Q: The site on this pyridoxamine 5'-phosphate oxidase-like protein from Gammaproteobacteria mixes aromatic rings with charges of both signs. How does a minibinder cover the greasy parts while satisfying the polar ones?

The target is: MLSTQAQDAFFNNLTALCGKAFAGKVVIDNSNSDSFANKELVAHIRRCEPNKLWIPFHVGEDASRTWIISKTGSGLSLKHDHRHSDGHSDKLTMYGGHTQQSGWPEVQSFPADAPTIEMFVQQGLPQSNTNIWQIFIYPDVMSYRLIREGREFRVDFDLKKEVTIPKAPWGYSN

The starting binder is: MTIEEWKKIFEEKAGGMNSDFVKKFESWALKNADKENIKKKEIRRALLEIAAETGNDEKTAEALLDILEEYPDD

Folding the sequences together gives this model.
Amino acid sequence: MLSTQAQDAFFNNLTALCGKAFAGKVVIDNSNSDSFANKELVAHIRRCEPNKLWIPFHVGEDASRTWIISKTGSGLSLKHDHRHSDGHSDKLTMYGGHTQQSGWPEVQSFPADAPTIEMFVQQGLPQSNTNIWQIFIYPDVMSYRLIREGREFRVDFDLKKEVTIPKAPWGYSN
Amino acid sequence: MTIEEWKKIFEEKAGGMNSDFVKKFESWALKNADKENIKKKEIRRALLEIAAETGNDEKTAEALLDILEEYPDD
């Protein structure tokens, strides 16, 4: 499946924000975890290439997470680059999904792909096999959402107010 | 318009649509039941996000989006 007009528009909407950072707020998290509660959340559209985007997601001082969105020739892929503070990759890294539908310019979904499902099973996380990640990109808000049966997590980033560009995510330079 | 007014419009114009999409929209509507005025763009975003979640109800999403576009922006 080739990328669609909607998927190209979606990718371009993110690219238009390149170089900018935005503050986020958790709007849904039904795990009641403290991991994201009361933390400064920042997304930085840090690096943009014609077919690939890197979007670090900072949680306070935790700079372990970078979202990588790629044009794959058959659609869009979303992977999570997860690093330790020394820059080395976590055991659970480069997991994510691939589009299975054309989507809309504002909304794309990335059901967990086969390598991700295999990784989750090997790491004792089979409940995550039905993960669907979503990215929303509207004129005033960008959203990251994870859903599966019994689990929902969503962060909204305010695109009308840029914040200070954060330090490089762990494992990256410059 | 209130979310209940929008629900009525969708029921009248799209009657007979029984799907998980409609159930998810009603769940979203309950979370917004207390708002005195819901902007058209909020309804549009809810429909798009539900469509992305359900996948199989793209035709329902398109039908409701078409109905929504018949009304002026607020």

A: It lays helix 3 across the target's strands and loops, helped by the following loop and helix 4. All structures and outcomes here are computed predictions, with no laboratory measurement behind them. Residues mentioned with numbers of 100 or above are the target's, and the rest are the binder's. Each mutant is built on, and compared with, the best design so far, the incumbent.

Q: What does R45->V do?

A: R45, on helix 3, rests against the target's Y138 and forms a salt bridge with D140. The mutant ranks worse. Valine still meets Y138 but cannot pair with D140, which probably explains the cost.

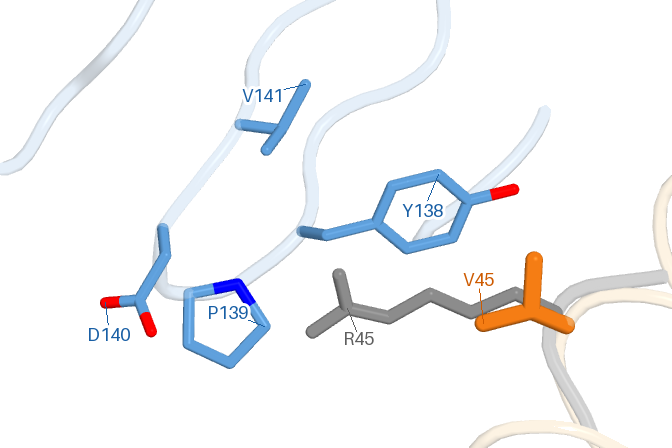
R45->V near target Y138, P139, D140 and V141, with the old side chain gray, the new one orange and target residues blue. These views use one predicted model apiece and draw its polar contacts as dashes; some don't hold up in repeat predictions, and the text doesn't count them.

Q: And R45->M+L48->S+E58->N?

A: Alongside R45's contacts with Y138 and D140, L48 on helix 3 covers W104, E106 and V107, and E58 on helix 4 touches W104. The modelled interface deteriorates sharply. No reliable pose emerges, and the blame cannot be divided among the mutations.

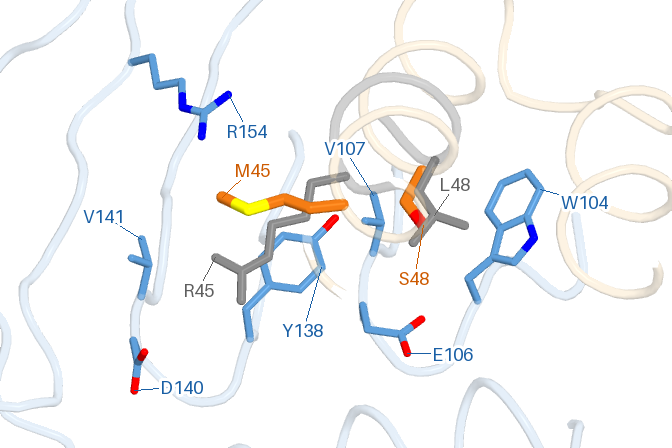
L48->S and R45->M with target W104, E106, V107, Y138 and D140.

Q: What about E49->D?

A: E49, on helix 3, lies against F136, hydrogen-bonds to Y138 and pairs with R154. This mutant comes out behind in the prediction. Aspartate keeps both polar links but loses F136, suggesting that glutamate's extra length matters.

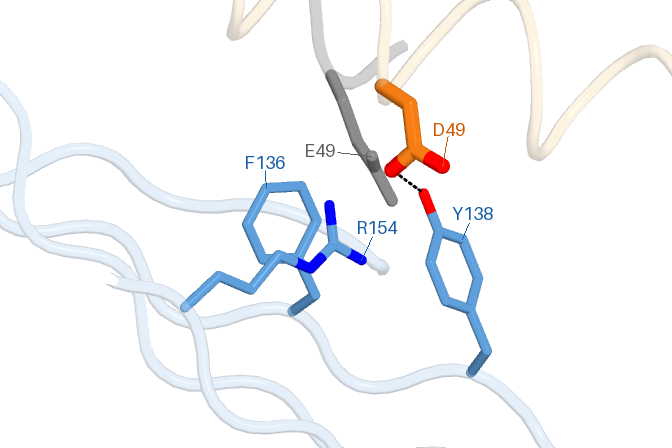
E49->D beside target F136, Y138 and R154.

Q: How does A52->W fare?

A: A52, on helix 3, makes a backbone hydrogen bond with S109. The mutant ranks far worse. Its placement is uncertain, but there may be no room for so large a ring.

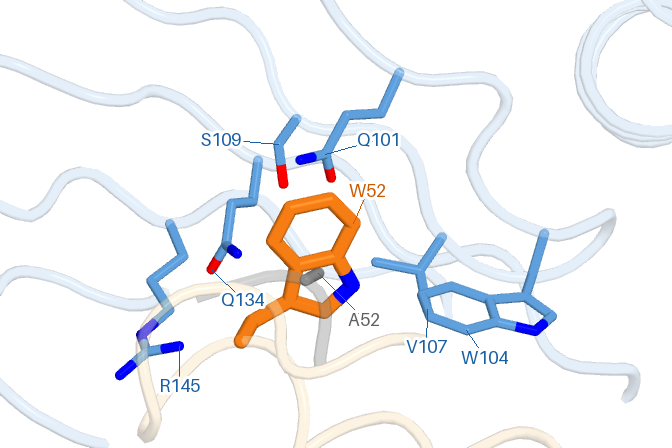
A52->W among target Q101, W104, V107, S109, Q134 and R145.

Q: What happens with D57->V?

A: D57 sits in the loop before helix 4, without a lasting target contact. The modelled interface improves, making this mutant the incumbent. Valine has no regular partner either, so the contacts do not explain the gain.

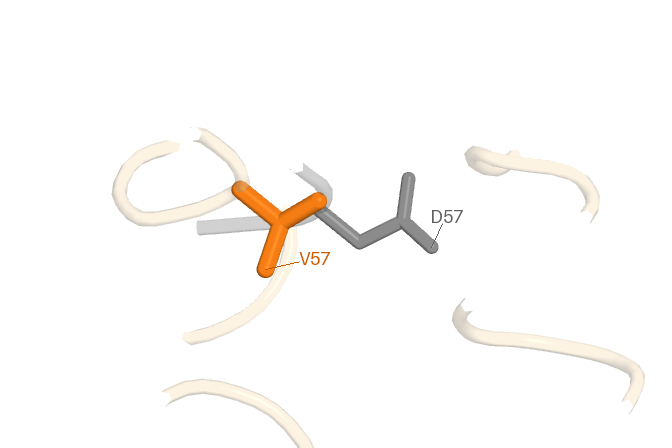
D57->V, with no target residue near enough to draw.

Q: And A51->L+A52->Y+E53->R?

A: On helix 3, A51 touches W104, A52 bonds to S109, and E53 pairs with R145 while leaning on I147. The mutant falls far behind in the prediction, with no trustworthy pose. Crowding and repulsion from R145 are both plausible, but cannot be separated here.

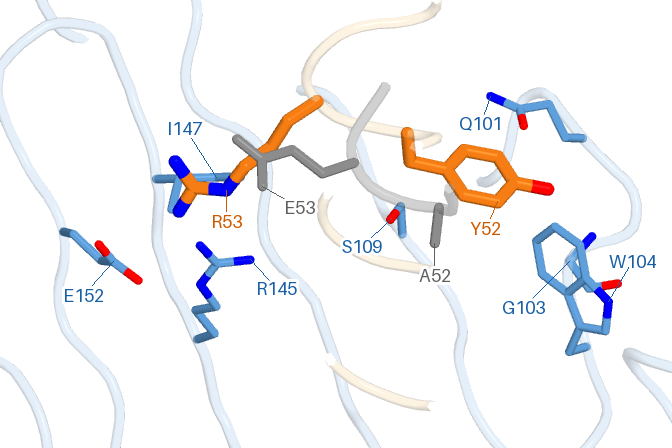
A52->Y and E53->R laid onto the earlier design's pose, near target W104, S109, R145 and I147.

Q: What does G15->S do?

A: G15, in helix 1, has no consistent contact with the target. The mutant ranks about the same, and the incumbent stays. Serine also finds no partner, which may be why it matters little.

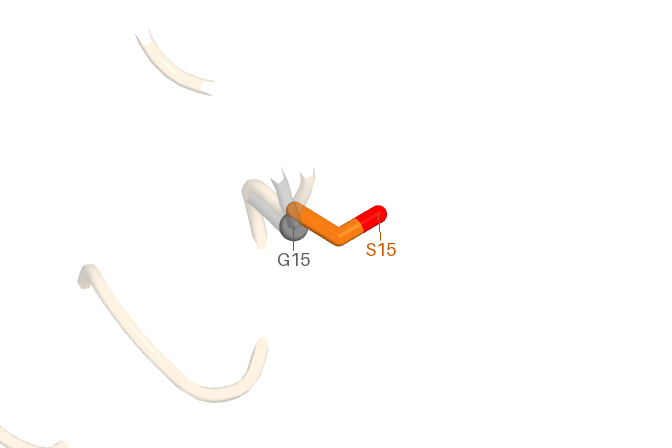
G15->S, with no target residue within drawing range.

Q: What about E53->P?

A: E53 holds R145 and I147. The modelled interface deteriorates greatly. Proline only grazes S109, and the binder loses K41's bridge to D140 and the contacts of A61 and E62 with W104. Besides removing the charge, proline probably distorts the helix.

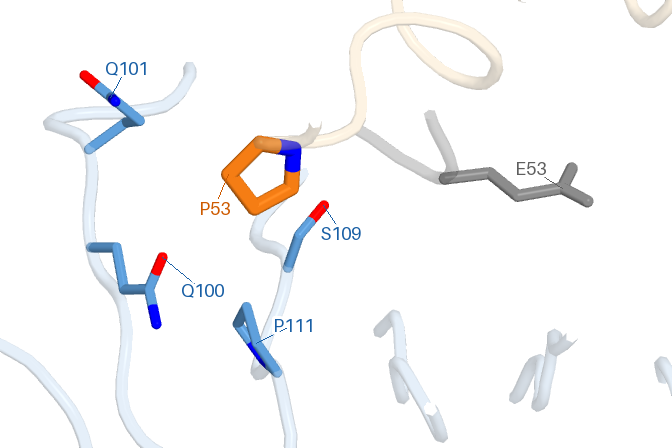
E53->P, with the old binder laid onto the new pose, near target Q100, Q101, S109 and P111.

Q: And A51->E?

A: A51 sits against W104. This mutant ranks far worse. Glutamate touches and hydrogen-bonds to that ring, and L65 gains contact with it, but E58, A61 and E62 all lose theirs. A larger, charged residue may disturb how helix 4 meets W104.

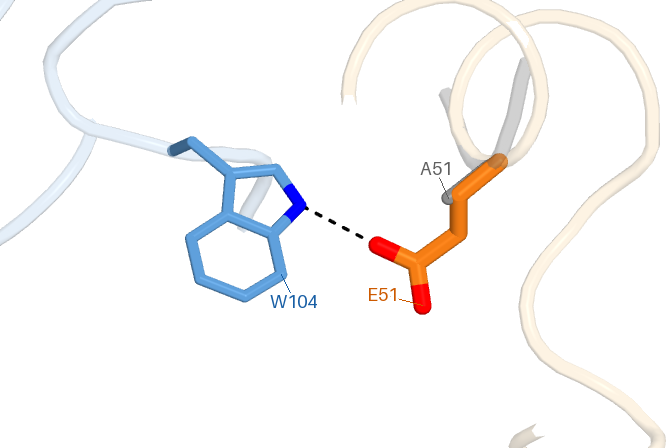
A51->E beside target W104.

Q: How does L65->M fare?

A: L65, on helix 4, just brushes W104. The prediction is essentially level, so leucine stays. Methionine's contact is equally faint, which fits an exchange of similar side chains at the rim.

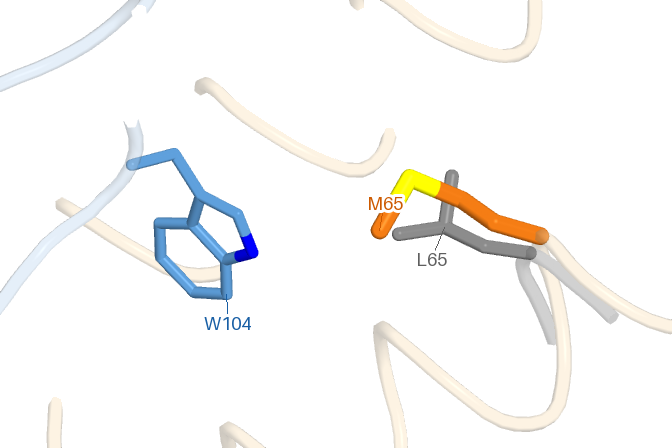
L65->M near target W104.

Q: What happens with R45->A+L48->M+A61->L?

A: R45 engages Y138 and D140, while L48 and helix 4's A61 both meet W104. The mutant comes out far behind in the prediction and has no dependable pose. A lost charge pair or crowding around W104 could be responsible.

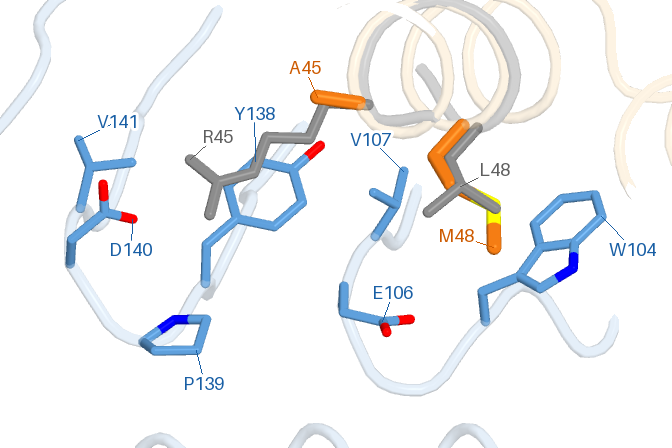
L48->M and R45->A laid onto the earlier design's pose, near target W104, V107, Y138 and D140.

Q: And K31->R+R45->F+N56->Y?

A: K31, on helix 2, has no stable partner here, R45 meets Y138 and D140, and loop residue N56 has a backbone hydrogen bond with Q101. The mutant ranks far worse. F45 keeps only Y138, Y56 loses Q101, and R31 stays unengaged. K41's bridge and the W104 contacts of E58 and E62 also vanish. Losing D140 probably contributes, though no mutation is isolated.

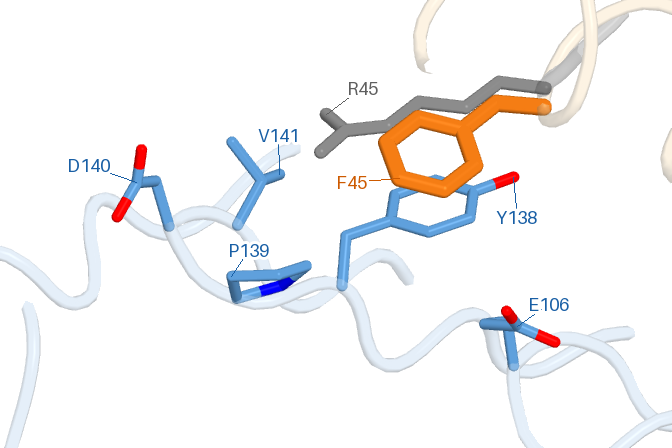
R45->F with target E106, Y138, P139, D140 and V141.

Q: What does E49->Q do?

A: E49 contacts F136, Y138 and R154. The modelled interface deteriorates steeply. Glutamine retains F136, but loses the Y138 bond and offers R154 only a neutral hydrogen bond. Set beside the aspartate mutant, this suggests that charge matters even more than length.

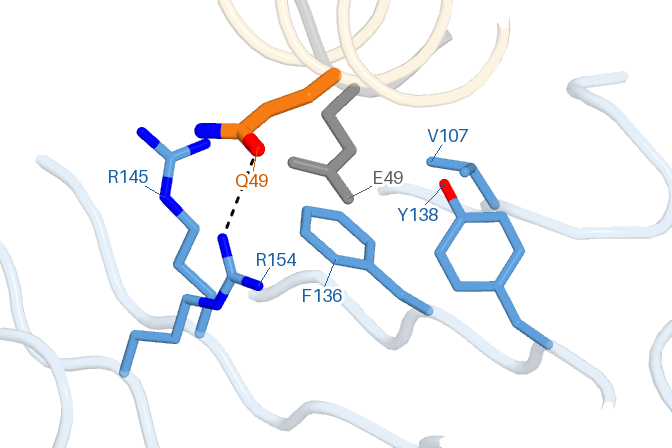
E49->Q among target V107, F136, Y138, R145 and R154.

Q: What about L48->V?

A: L48 spans W104, E106 and V107. The mutant lands far behind in the prediction. Valine keeps W104 and V107 but misses E106, while K41 loses D140 and E53 loses I147. Shorter and branched near the backbone, it may seat the helix differently.

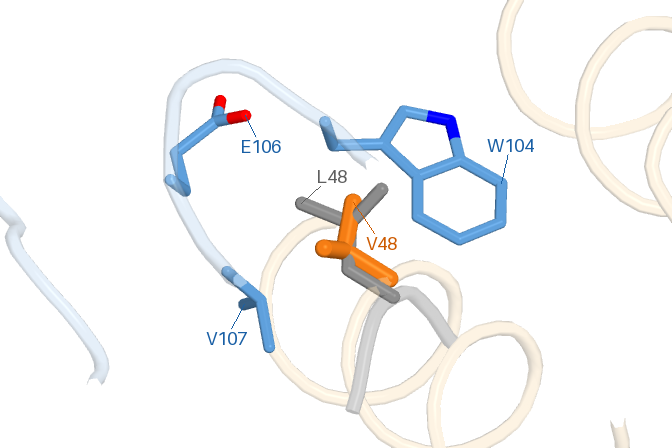
L48->V against target W104, E106 and V107.

Q: And E42->D+N56->M+E62->I?

A: E42, on helix 3, has no persistent contact, N56 bonds to Q101, and E62, on helix 4, hydrogen-bonds to W104. The mutant ranks better and becomes the incumbent. D42 remains free, M56 keeps the backbone bond, and I62 merely skims W104. G55 gains a backbone bond with Q101 and L65 settles against W104, while A51 and E58 leave that ring and L48 leaves E106. Repacking around W104 may help, but no single mutation can take the credit.

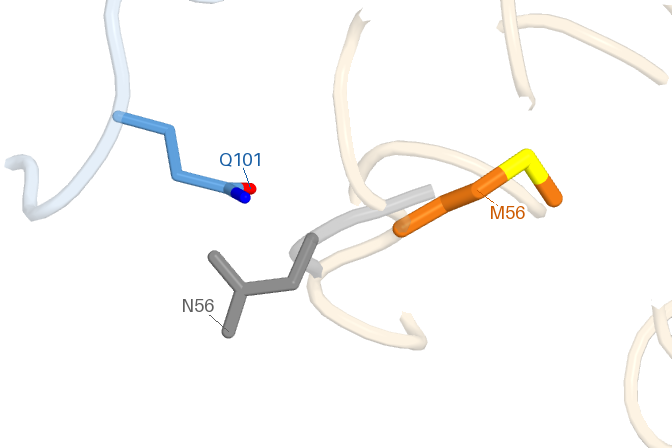
N56->M beside target Q101.

Q: How does R45->T fare?

A: R45 still engages Y138 and D140. The modelled interface deteriorates severely. Threonine keeps only Y138, and the binder also loses K31's salt bridge with E152 and E49's backbone bond with Q134. The missing positive charge is again a likely cause.

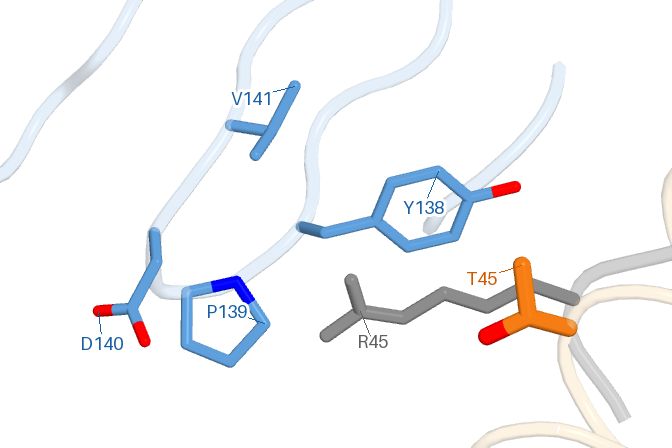
R45->T near target Y138, P139, D140 and V141.

Q: What happens with E53->D?

A: E53 pairs with R145 and touches I147. The mutant comes out behind in the prediction. Aspartate keeps the bridge and adds a hydrogen bond to Q134, but loses I147. The links from K31 to E152, E49 to Q134 and A52 to S109 go too, so charge without reach seems insufficient.

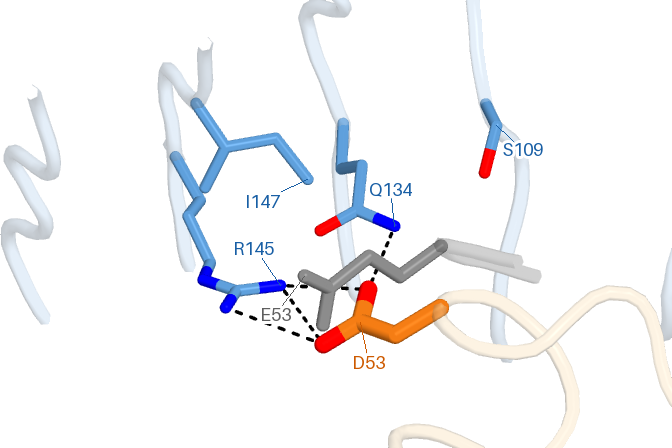
E53->D among target S109, Q134, R145 and I147.

Q: Which design is best overall?

A: The one carrying E42->D+N56->M+D57->V+E62->I. It ranks far better than the start, and its interface is predicted with confidence.

Its sequence is: MTIEEWKKIFEEKAGGMNSDFVKKFESWALKNADKENIKKKDIRRALLEIAAETGMVEKTAIALLDILEEYPDD

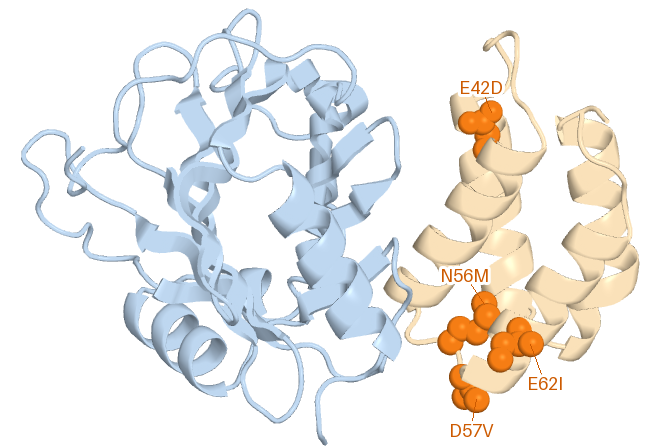
The whole final complex, with the target pale blue, the binder pale orange and side chains that differ from the start as orange spheres.

Q: So what does this target want from a binder?

A: The predictions favor long, complementary charged side chains on helix 3 that also lie against a nonpolar neighbor: R45 for the target's D140 and Y138, E49 for R154 and F136, and E53 for R145 and I147. They favor leucine at 48, joined around W104 by A61 and L65, and small alanines at 51 and 52. In the best model, K31 pairs with E152 and R44 with E106, while backbone hydrogen bonds tie A52 to S109, and G55 and M56 to Q101.

They disfavor removing the three central charges, shortening E49, E53 or L48, and placing glutamate at 51, a large ring at 52 or proline at 53. The predicted gains come from mutants that leave this core alone and alter the positions around it.